A surface that mixes exposed aromatic rings with charged side chains poses a double problem: a partner must cover the nonpolar atoms without stranding the charges away from water. The target here, [ribosomal protein bS18]-alanine N-acetyltransferase from Bacillota, presented such a surface to a minibinder of 77 residues. No binder was made or tested; structures and binding effects alike were computed.

Target sequence: MENLLIRPMKKRDLDQVLKIEEEVFSGSSWSKKAFINELKNKYSYYLVVTIADNIIGYIGGWLIFDEAHITTLAVSKEFRRQGIATGILEEFFEDIRNDNILKATLEVRVSNQGARKLYLKEGFVELGIRKNYYSDNQEDAIIMWKEL

Starting binder sequence: EILYSQEEVKARTIDFMNGLLGGEVKFTKEEVEQVERELEKIFKEFGGKKYYTKRQVTVIILLAVEAMPIFAEYNQR

Modelled complex:
């Protein structure tokens, strides 16, 4: 029983999503209310990946004109290094291409070499820097773009 | 390419922000006025142009979201 299911995020997922959110983002985690609002938001798109009804990862972003602005990508620590982030990211791209989205962008900490490597392998390129973007440690953000 | 007036940028910014509030709550007149004040600052940063490209509109919308305290938790992910 090793099937992974990728599907739209639903309100019933949020308790498990918030557990992963706190694990991955700790002091920068979103509230439950923010996720509830995002699920109602016509400009957003959110997917979960599940195994046996357990949420093990998620992705989401804002869709504005022909651009996707990825707001979050997380995989439960227990399930990392198994291609799950790649899989949900690629499914997200397939879905939004069908809605005339032509490119995607995100911000990532300069220190987050793992995420930067993942995004480079997925066809993102590093095109900009937002100086002192992260208020906790004044770290720069790398701005990355991908043509879909 | 379609170009967007300042009034269209304002309307799209408000509509996007209503989406962030869950779509059920619309901005009050006072909140709209606050957004418009922030947008006037942003328009000046773009040289006070009358018309904007789609790419510029997207940047302006997102800068306006960053400027509004009620959306602070969306920053810095």
């Amino acid at each position: 029983m090793e099937n992974l299911l990728i599907r739209p995020m639903k309100k019933r997922d949020l308790d498990q999503v918030l557990k992963i959110e706190e694990e991955v983002f700790s002091g920068s985690s979103w509230s439950k209310k923010a996720f509830i609002n995002e699920l109602k938001n016509k400009y957003s798109y959110y997917l979960v990946v599940t195994i046996a009804d357990n949420i093990i990862g998620y992705i989401g972003g804002w869709l504005i004109f022909d651009e996707a602005h990825i707001t979050t990508l997380a995989v439960s620590k227990e399930f990392r290094r198994q291609g799950i982030a790649t899989g949900i990211l690629e499914e997200f791209f397939e879905d939004i291409r069908n809605d005339n989205i032509l490119k995607a962008t995100l911000e990532v900490r300069v220190s987050n070499q793992g995420a930067r490597k993942l995004y480079l392998k997925e066809g993102f390129v590093e095109l900009g820097i937002r100086k002192n973007y992260y208020s906790d440690n004044q770290e720069d953000a790398i701005i990355m773009w991908k043509e879909l | 390419e379609i170009l967007y007036s300042q009034e269209e940028v304002k309307a799209r910014t408000i509509d996007f922000m209503n989406g962030l509030l869950g779509g059920e709550v619309k901005f009050t007149k006072e909140e709209v006025e606050q957004v418009e004040r922030e947008l006037e600052k942003i328009f000046k940063e773009f040289g006070g142009k009358k018309y904007y490209t789609k790419r510029q509109v997207t940047v302006i919308i997102l800068l306006a979201v960053e400027a509004m305290p009620i959306f602070a938790e969306y920053n810095q992910r």

In the starting model, the binder's first and third helices lay against Tyr43, Trp62, Ile64 and Phe65 of the target, while its C-terminal loop reached toward target Trp30 and Ser135. Each step edited the running best, initially this starting design, and was compared with it.

Binding was assessed for the Y4W variant, which was predicted to bind less strongly than the running best. In the binder's N-terminal loop, Tyr4 had rested on target Phe65, and tryptophan did the same. Among other shifts, binder Arg12 moved from target Phe65 to Tyr43, so the larger ring may have disturbed its neighbours without finding a new partner.

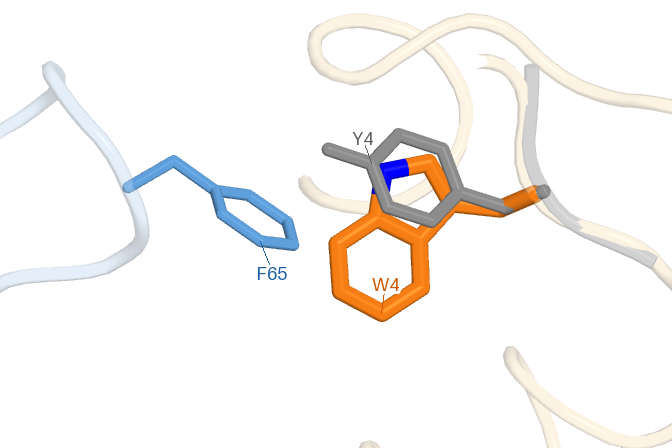
Y4W beside target Phe65, with the old side chain in gray, the new one in orange and the target residue in blue. Throughout, dashed lines are the polar contacts of just the one model drawn; only those that persist from model to model count as bonds in the text.

When V57Y was modelled, it appeared to impair binding severely. Val57, on the binder's third helix, had also touched target Phe65, but the variant could not be placed reliably on the target. A space suited to a compact, branched side chain probably could not admit a phenol ring.

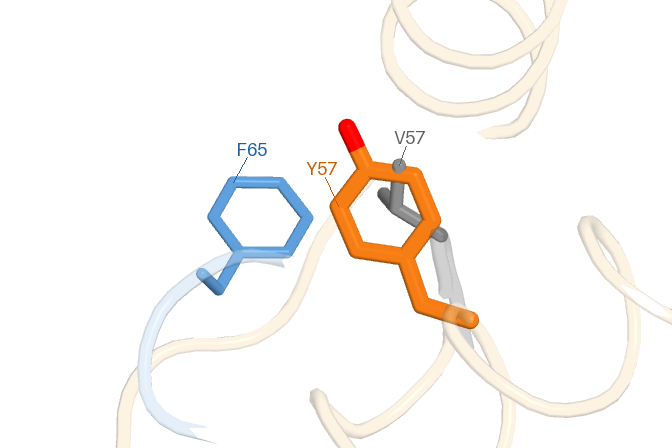
V57Y, shown with target Phe65.

F16V/L20N was a large predicted loss for binding. On the binder's first helix, Phe16 had covered target Tyr43, Trp62 and Ile64, and Leu20 had met the same Trp62. No dependable complex emerged for the variant. Shrinking one side chain and making the other polar plausibly eroded a shared hydrophobic patch, although the two effects could not be separated.

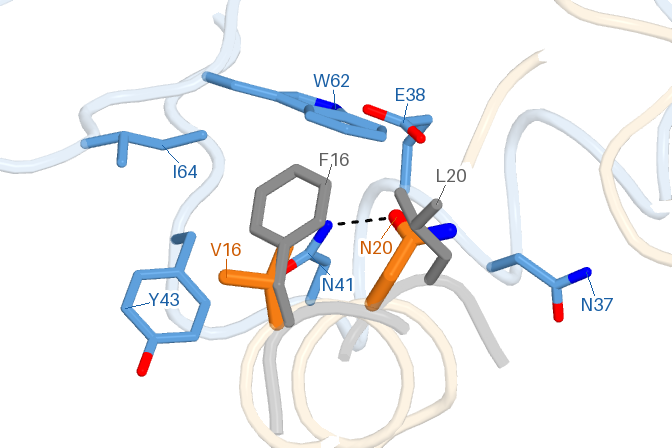
F16V/L20N, with target residues including Tyr43, Trp62 and Ile64.

The G19S variant's predicted engagement with the target remained about steady. Gly19, on the binder's first helix, had only grazed target Asn37 and Asn41. Serine settled against target Tyr43 while binder Asp15 lost its packing on that ring, an exchange that may have cancelled out. The edit was not kept.

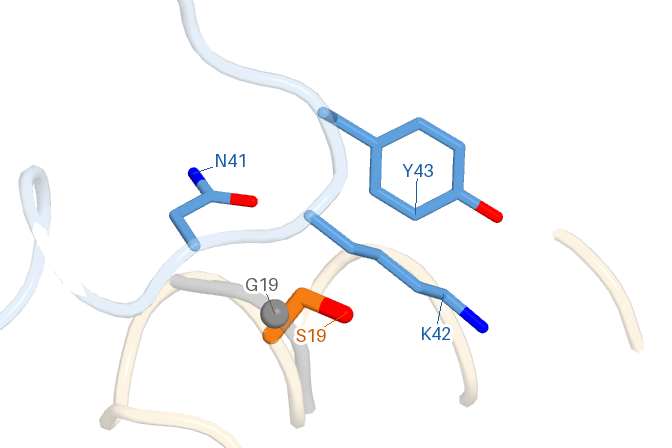
G19S near target Asn41, Lys42 and Tyr43.

The complex with the binder bearing Y74N/R77E was computed to be far looser than with the running best. In the binder's C-terminal loop, Tyr74 had lain against target Trp30, Glu38 and Trp62. Binder Arg77 had formed a salt bridge with target Glu21, leaned on Phe25 and Trp30, and hydrogen-bonded to Thr72. The variant had no well-defined placement, perhaps because it both lost a ring and reversed a charge that had faced a carboxylate.

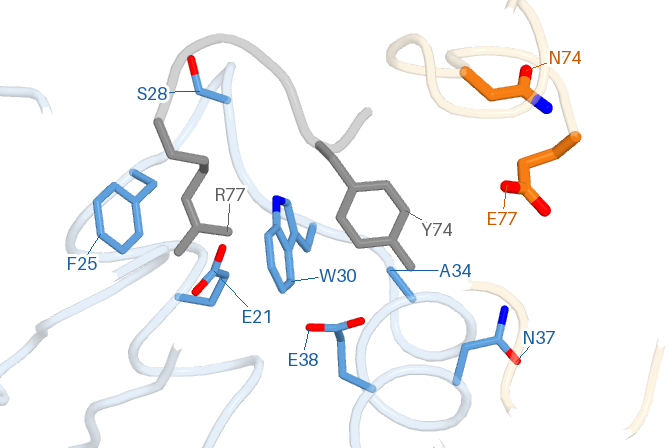
Y74N/R77E laid onto the earlier design's pose, with target residues including Glu21, Phe25, Trp30 and Glu38.

Assessed for binding, the F16Y/T58Y variant was expected to hold the target much less strongly. Binder Tyr16 retained the partners of phenylalanine. On the third helix, Tyr58 kept threonine's contact with target Ile64, reached Glu67, and hydrogen-bonded to Thr105 and the backbone of Ala68 and His69. However, binder Asp15 lost its salt bridge to target Lys42 and its packing on Tyr43. The added bulk may have won local contacts at the expense of the overall fit.

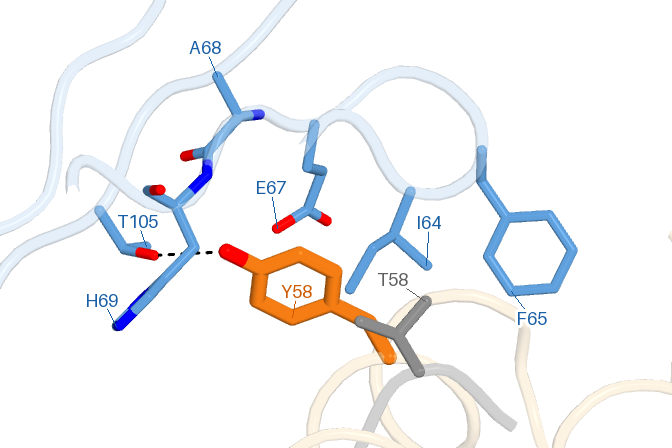
T58Y, with target residues including Ile64, Glu67, His69 and Thr105.

The next step modelled G19I/R77N, which appeared to weaken binding greatly and gave no trustworthy bound arrangement. Asparagine at binder position 77 lacked the charge and reach with which arginine had met target Glu21. Isoleucine may also have crowded binder position 19, where the smaller serine had been tolerated.

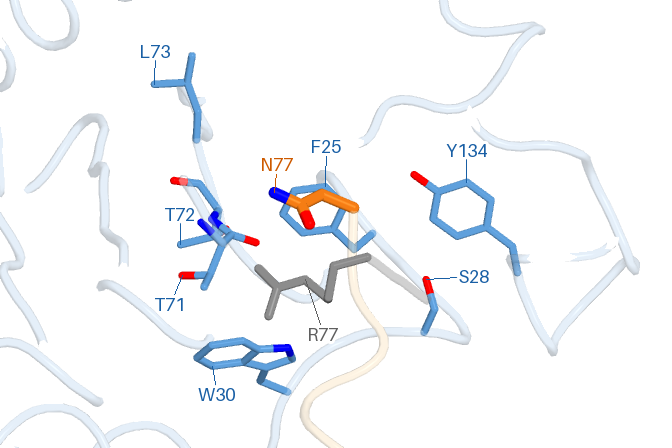
R77N, with target residues including Phe25, Trp30, Thr72 and Tyr134.

E66A was a loss for predicted binding. Glu66, on the binder's third helix, had paired with target Arg130, whereas alanine made no lasting contact. Binder Gln76 also lost its hydrogen bonds to target Ser135. New packing elsewhere, including binder Val65 against target Trp62, apparently did not repay the missing polar interactions.

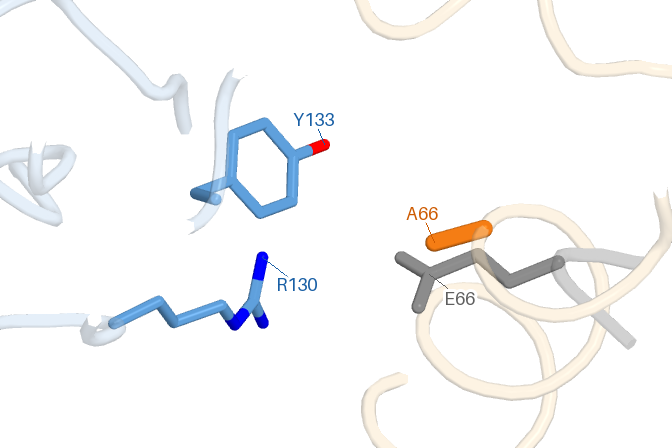
E66A beside target Arg130 and Tyr133.

For Q76H, modelled engagement with the target stayed about level. Gln76, in the binder's C-terminal loop, had touched and hydrogen-bonded to target Ser135; histidine bonded to the backbone of target Tyr133 instead. One polar attachment to this loop seemed about as useful as another, and glutamine was retained.

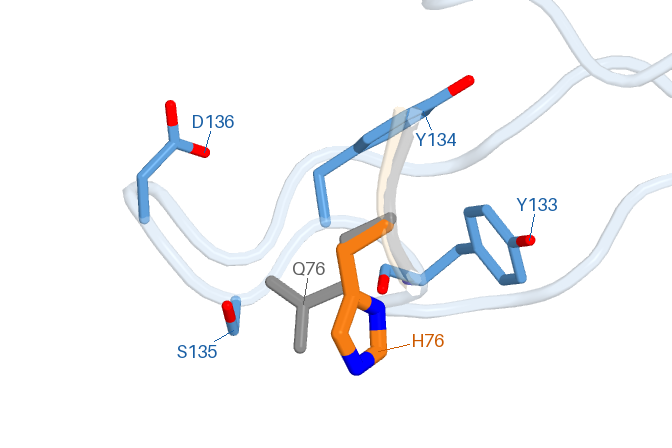
Q76H alongside target Tyr133, Tyr134, Ser135 and Asp136.

The complex formed with Q76Y was predicted to be about as tight as with the running best. Tyrosine gave up the interactions with target Ser135 and leaned on target Ser28. Together with the histidine result, this suggested that those hydrogen bonds were replaceable, as exposed ones competing with water often are. The edit was not carried forward.

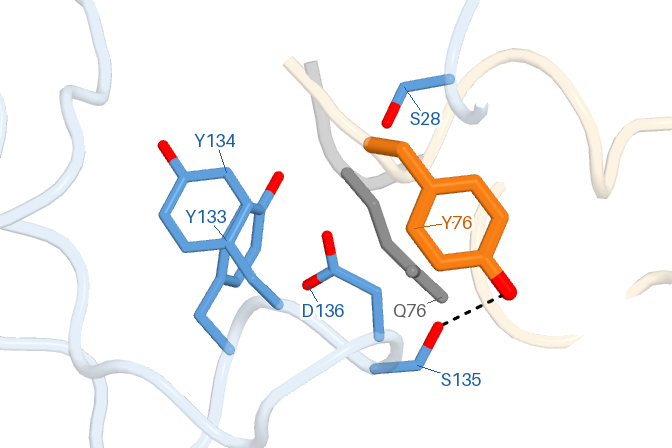
Q76Y with target Ser28 and the stretch from Tyr133 to Asp136.

When binding was assessed for V57D, the variant was predicted to bind far more weakly, and its position on the target was uncertain. Aspartate would have set a charge against target Phe65, where valine had offered hydrocarbon. With tyrosine also disfavoured, binder position 57 appeared to need a side chain both small and nonpolar.

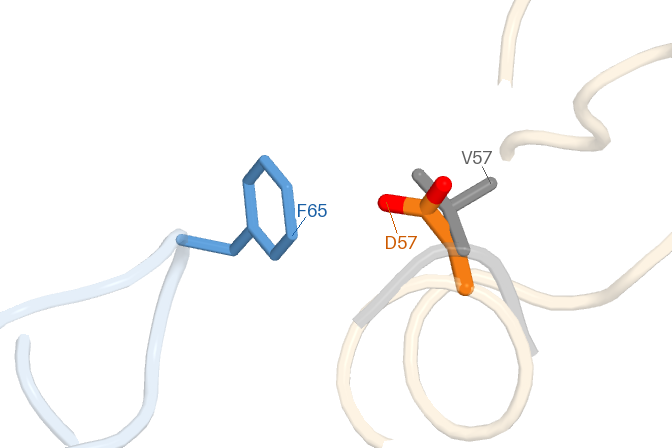
V57D, shown with target Phe65.

Modelling R12H/F16W indicated badly impaired binding. On the binder's first helix, Arg12 had lain against target Phe65, but the shorter histidine found no consistent partner. Binder Trp16 still met target Tyr43, Trp62 and Ile64. Lost coverage of Phe65, a poorer fit of the larger indole, or both could have been responsible.

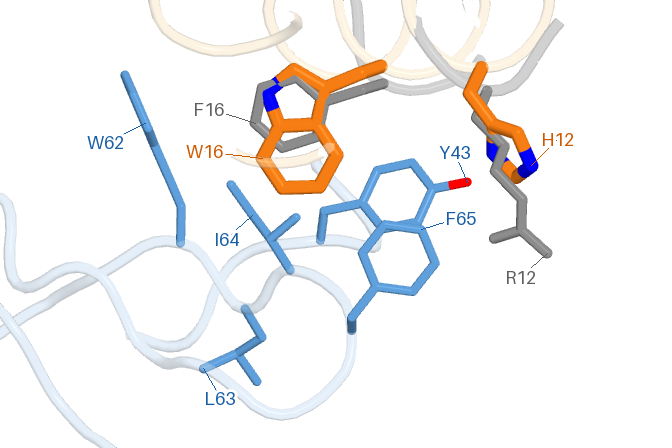
R12H/F16W, with target residues including Tyr43, Trp62, Ile64 and Phe65.

R55Y/R77L was a heavy loss for computed binding. Arg55, on the binder's third helix, had formed a salt bridge with target Glu67 and rested on Trp145; tyrosine merely brushed Glu67. Binder Leu77 sustained none of the interactions of Arg77. Both sites thus lost their hold, and neither edit could be blamed alone.

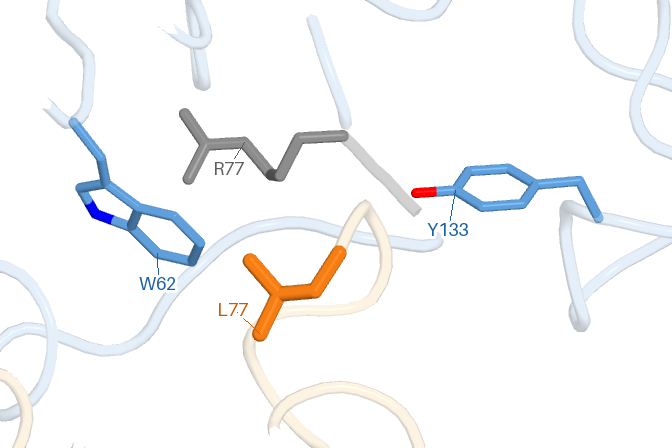
R77L with target Trp62 and Tyr133, the old binder laid onto the new pose.

The R55H variant's engagement with the target was predicted to intensify. Histidine replaced the salt bridge to target Glu67 with a hydrogen bond and stayed against Trp145. The compact imidazole may have served both partners with less loss of flexibility than arginine, whereas tyrosine had engaged neither well. This variant replaced the starting design as the running best.

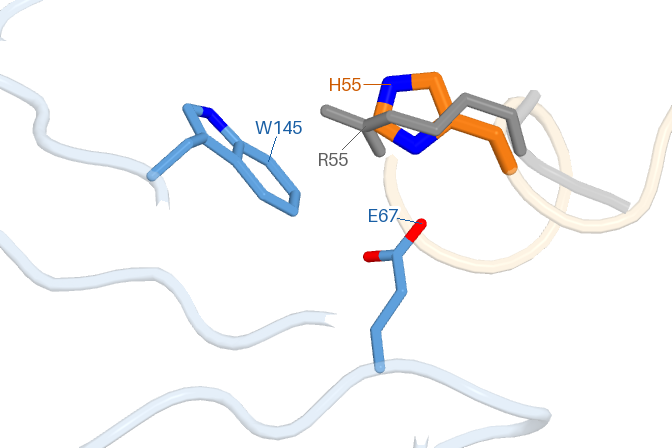
R55H beside target Glu67 and Trp145.

With H55N, the modelled complex was looser than with the running best. Asparagine hydrogen-bonded to target Lys103 but let go of Glu67 and Trp145. A hydrogen bond alone seemed a poor substitute for one accompanied by ring packing, and binder His55 was kept.

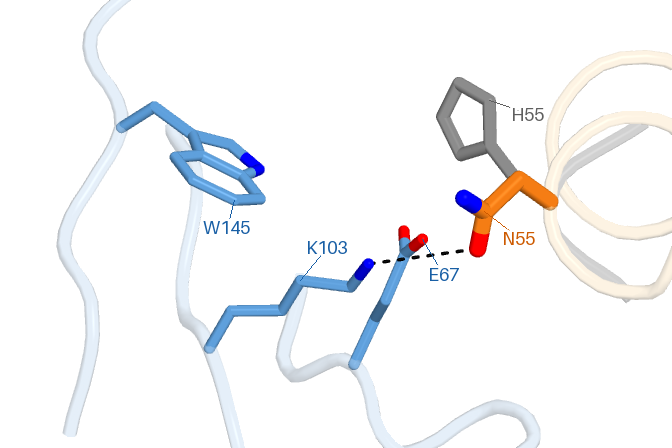
H55N among target Glu67, Lys103 and Trp145.

The L20F/Q76R variant, assessed next, was predicted to bind much less strongly. Binder Phe20 kept leucine's contact with target Trp62 and added Asn41, while binder Glu24 lost its salt bridge to target Lys40. Binder Arg76 only skimmed target Ser28 and Tyr134, abandoning glutamine's hydrogen bonds to the target backbone. The earlier tolerance at position 76 cast suspicion on the bulkier Phe20, but that edit was never isolated.

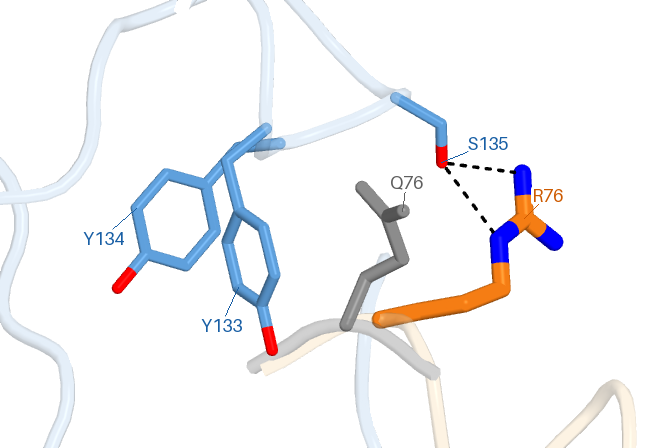
Q76R near target Tyr133, Tyr134 and Ser135.

L20A, once modelled, appeared to impair binding sharply. Alanine no longer reached target Trp62 and made only glancing contact with Asn37, Glu38 and Asn41. Although binder Val65 gained contact with that tryptophan, this single edit suggested that leucine's coverage of the indole was hard to replace.

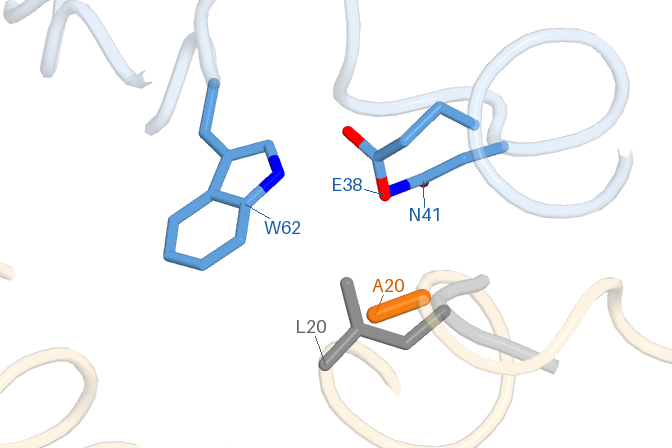
L20A with target Glu38, Asn41 and Trp62.

V59Q/Y74F was a predicted gain for binding. Position 59, on the binder's third helix, had no persistent target contact before or after. Binder Phe74 kept tyrosine's contacts with target Trp30, Glu38 and Trp62 and added Ala34, while binder Gln76 engaged target Tyr133 and Ser135 more fully. Removing the hydroxyl may have let the ring seat better, though an indirect contribution from binder Gln59 remained possible. Both edits joined the running best.

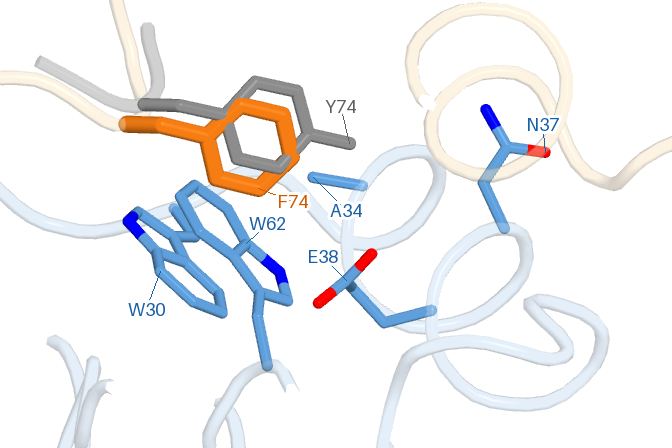
Y74F, with target residues including Trp30, Ala34, Glu38 and Trp62.

The I2R variant's computed engagement with the target strengthened, and the edit was kept. Neither isoleucine nor arginine at this position in the binder's N-terminal loop stayed in touch with the target, so the contacts did not explain the result.

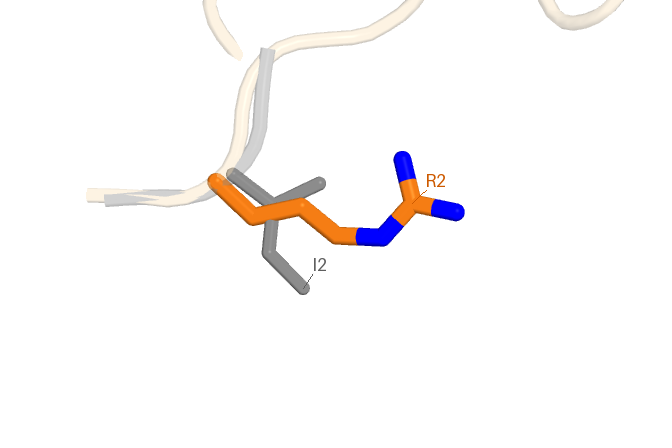
I2R, with no target residue near enough to be drawn.

The best design of the series carried I2R/R55H/V59Q/Y74F. It was predicted to bind far better than the starting design, with a confidently modelled interface.

Final binder sequence: ERLYSQEEVKARTIDFMNGLLGGEVKFTKEEVEQVERELEKIFKEFGGKKYYTKHQVTQIILLAVEAMPIFAEFNQR

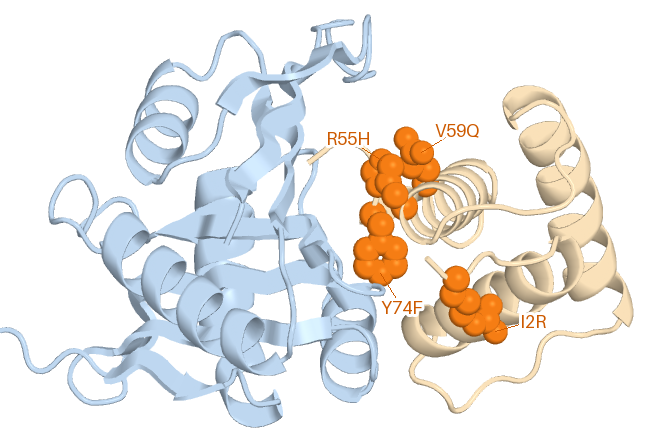
The whole final complex, with the target in pale blue, the binder in pale orange and the side chains that differ from the start as orange spheres.

The predictions favoured a closely fitted nonpolar centre: binder Phe16 and Leu20, alongside Thr58 and Leu62, over the patch around target Trp62 and Ile64, with a small hydrophobic residue at binder position 57 against target Phe65. They favoured an aromatic ring at binder position 74, where phenylalanine did best in the company of Gln59. Around this centre, the preferred binder residues were histidine at 55 for target Glu67 and Trp145, glutamate at 66 for target Arg130, and arginine at 77 for target Glu21, although Arg77 was only ever changed in paired edits. Binder Arg2 helped without an evident contact, while position 19 tolerated serine and position 76 histidine or tyrosine.

The models argued against bulk or negative charge at binder position 57, trimming Leu20 or Glu66 to alanine, tryptophan at 4 and asparagine at 55. Paired edits also cautioned against resizing Phe16 or enlarging Thr58. Overall, they favoured side chains that matched the available space and kept the target's rings covered over larger ones that simply touched more of it.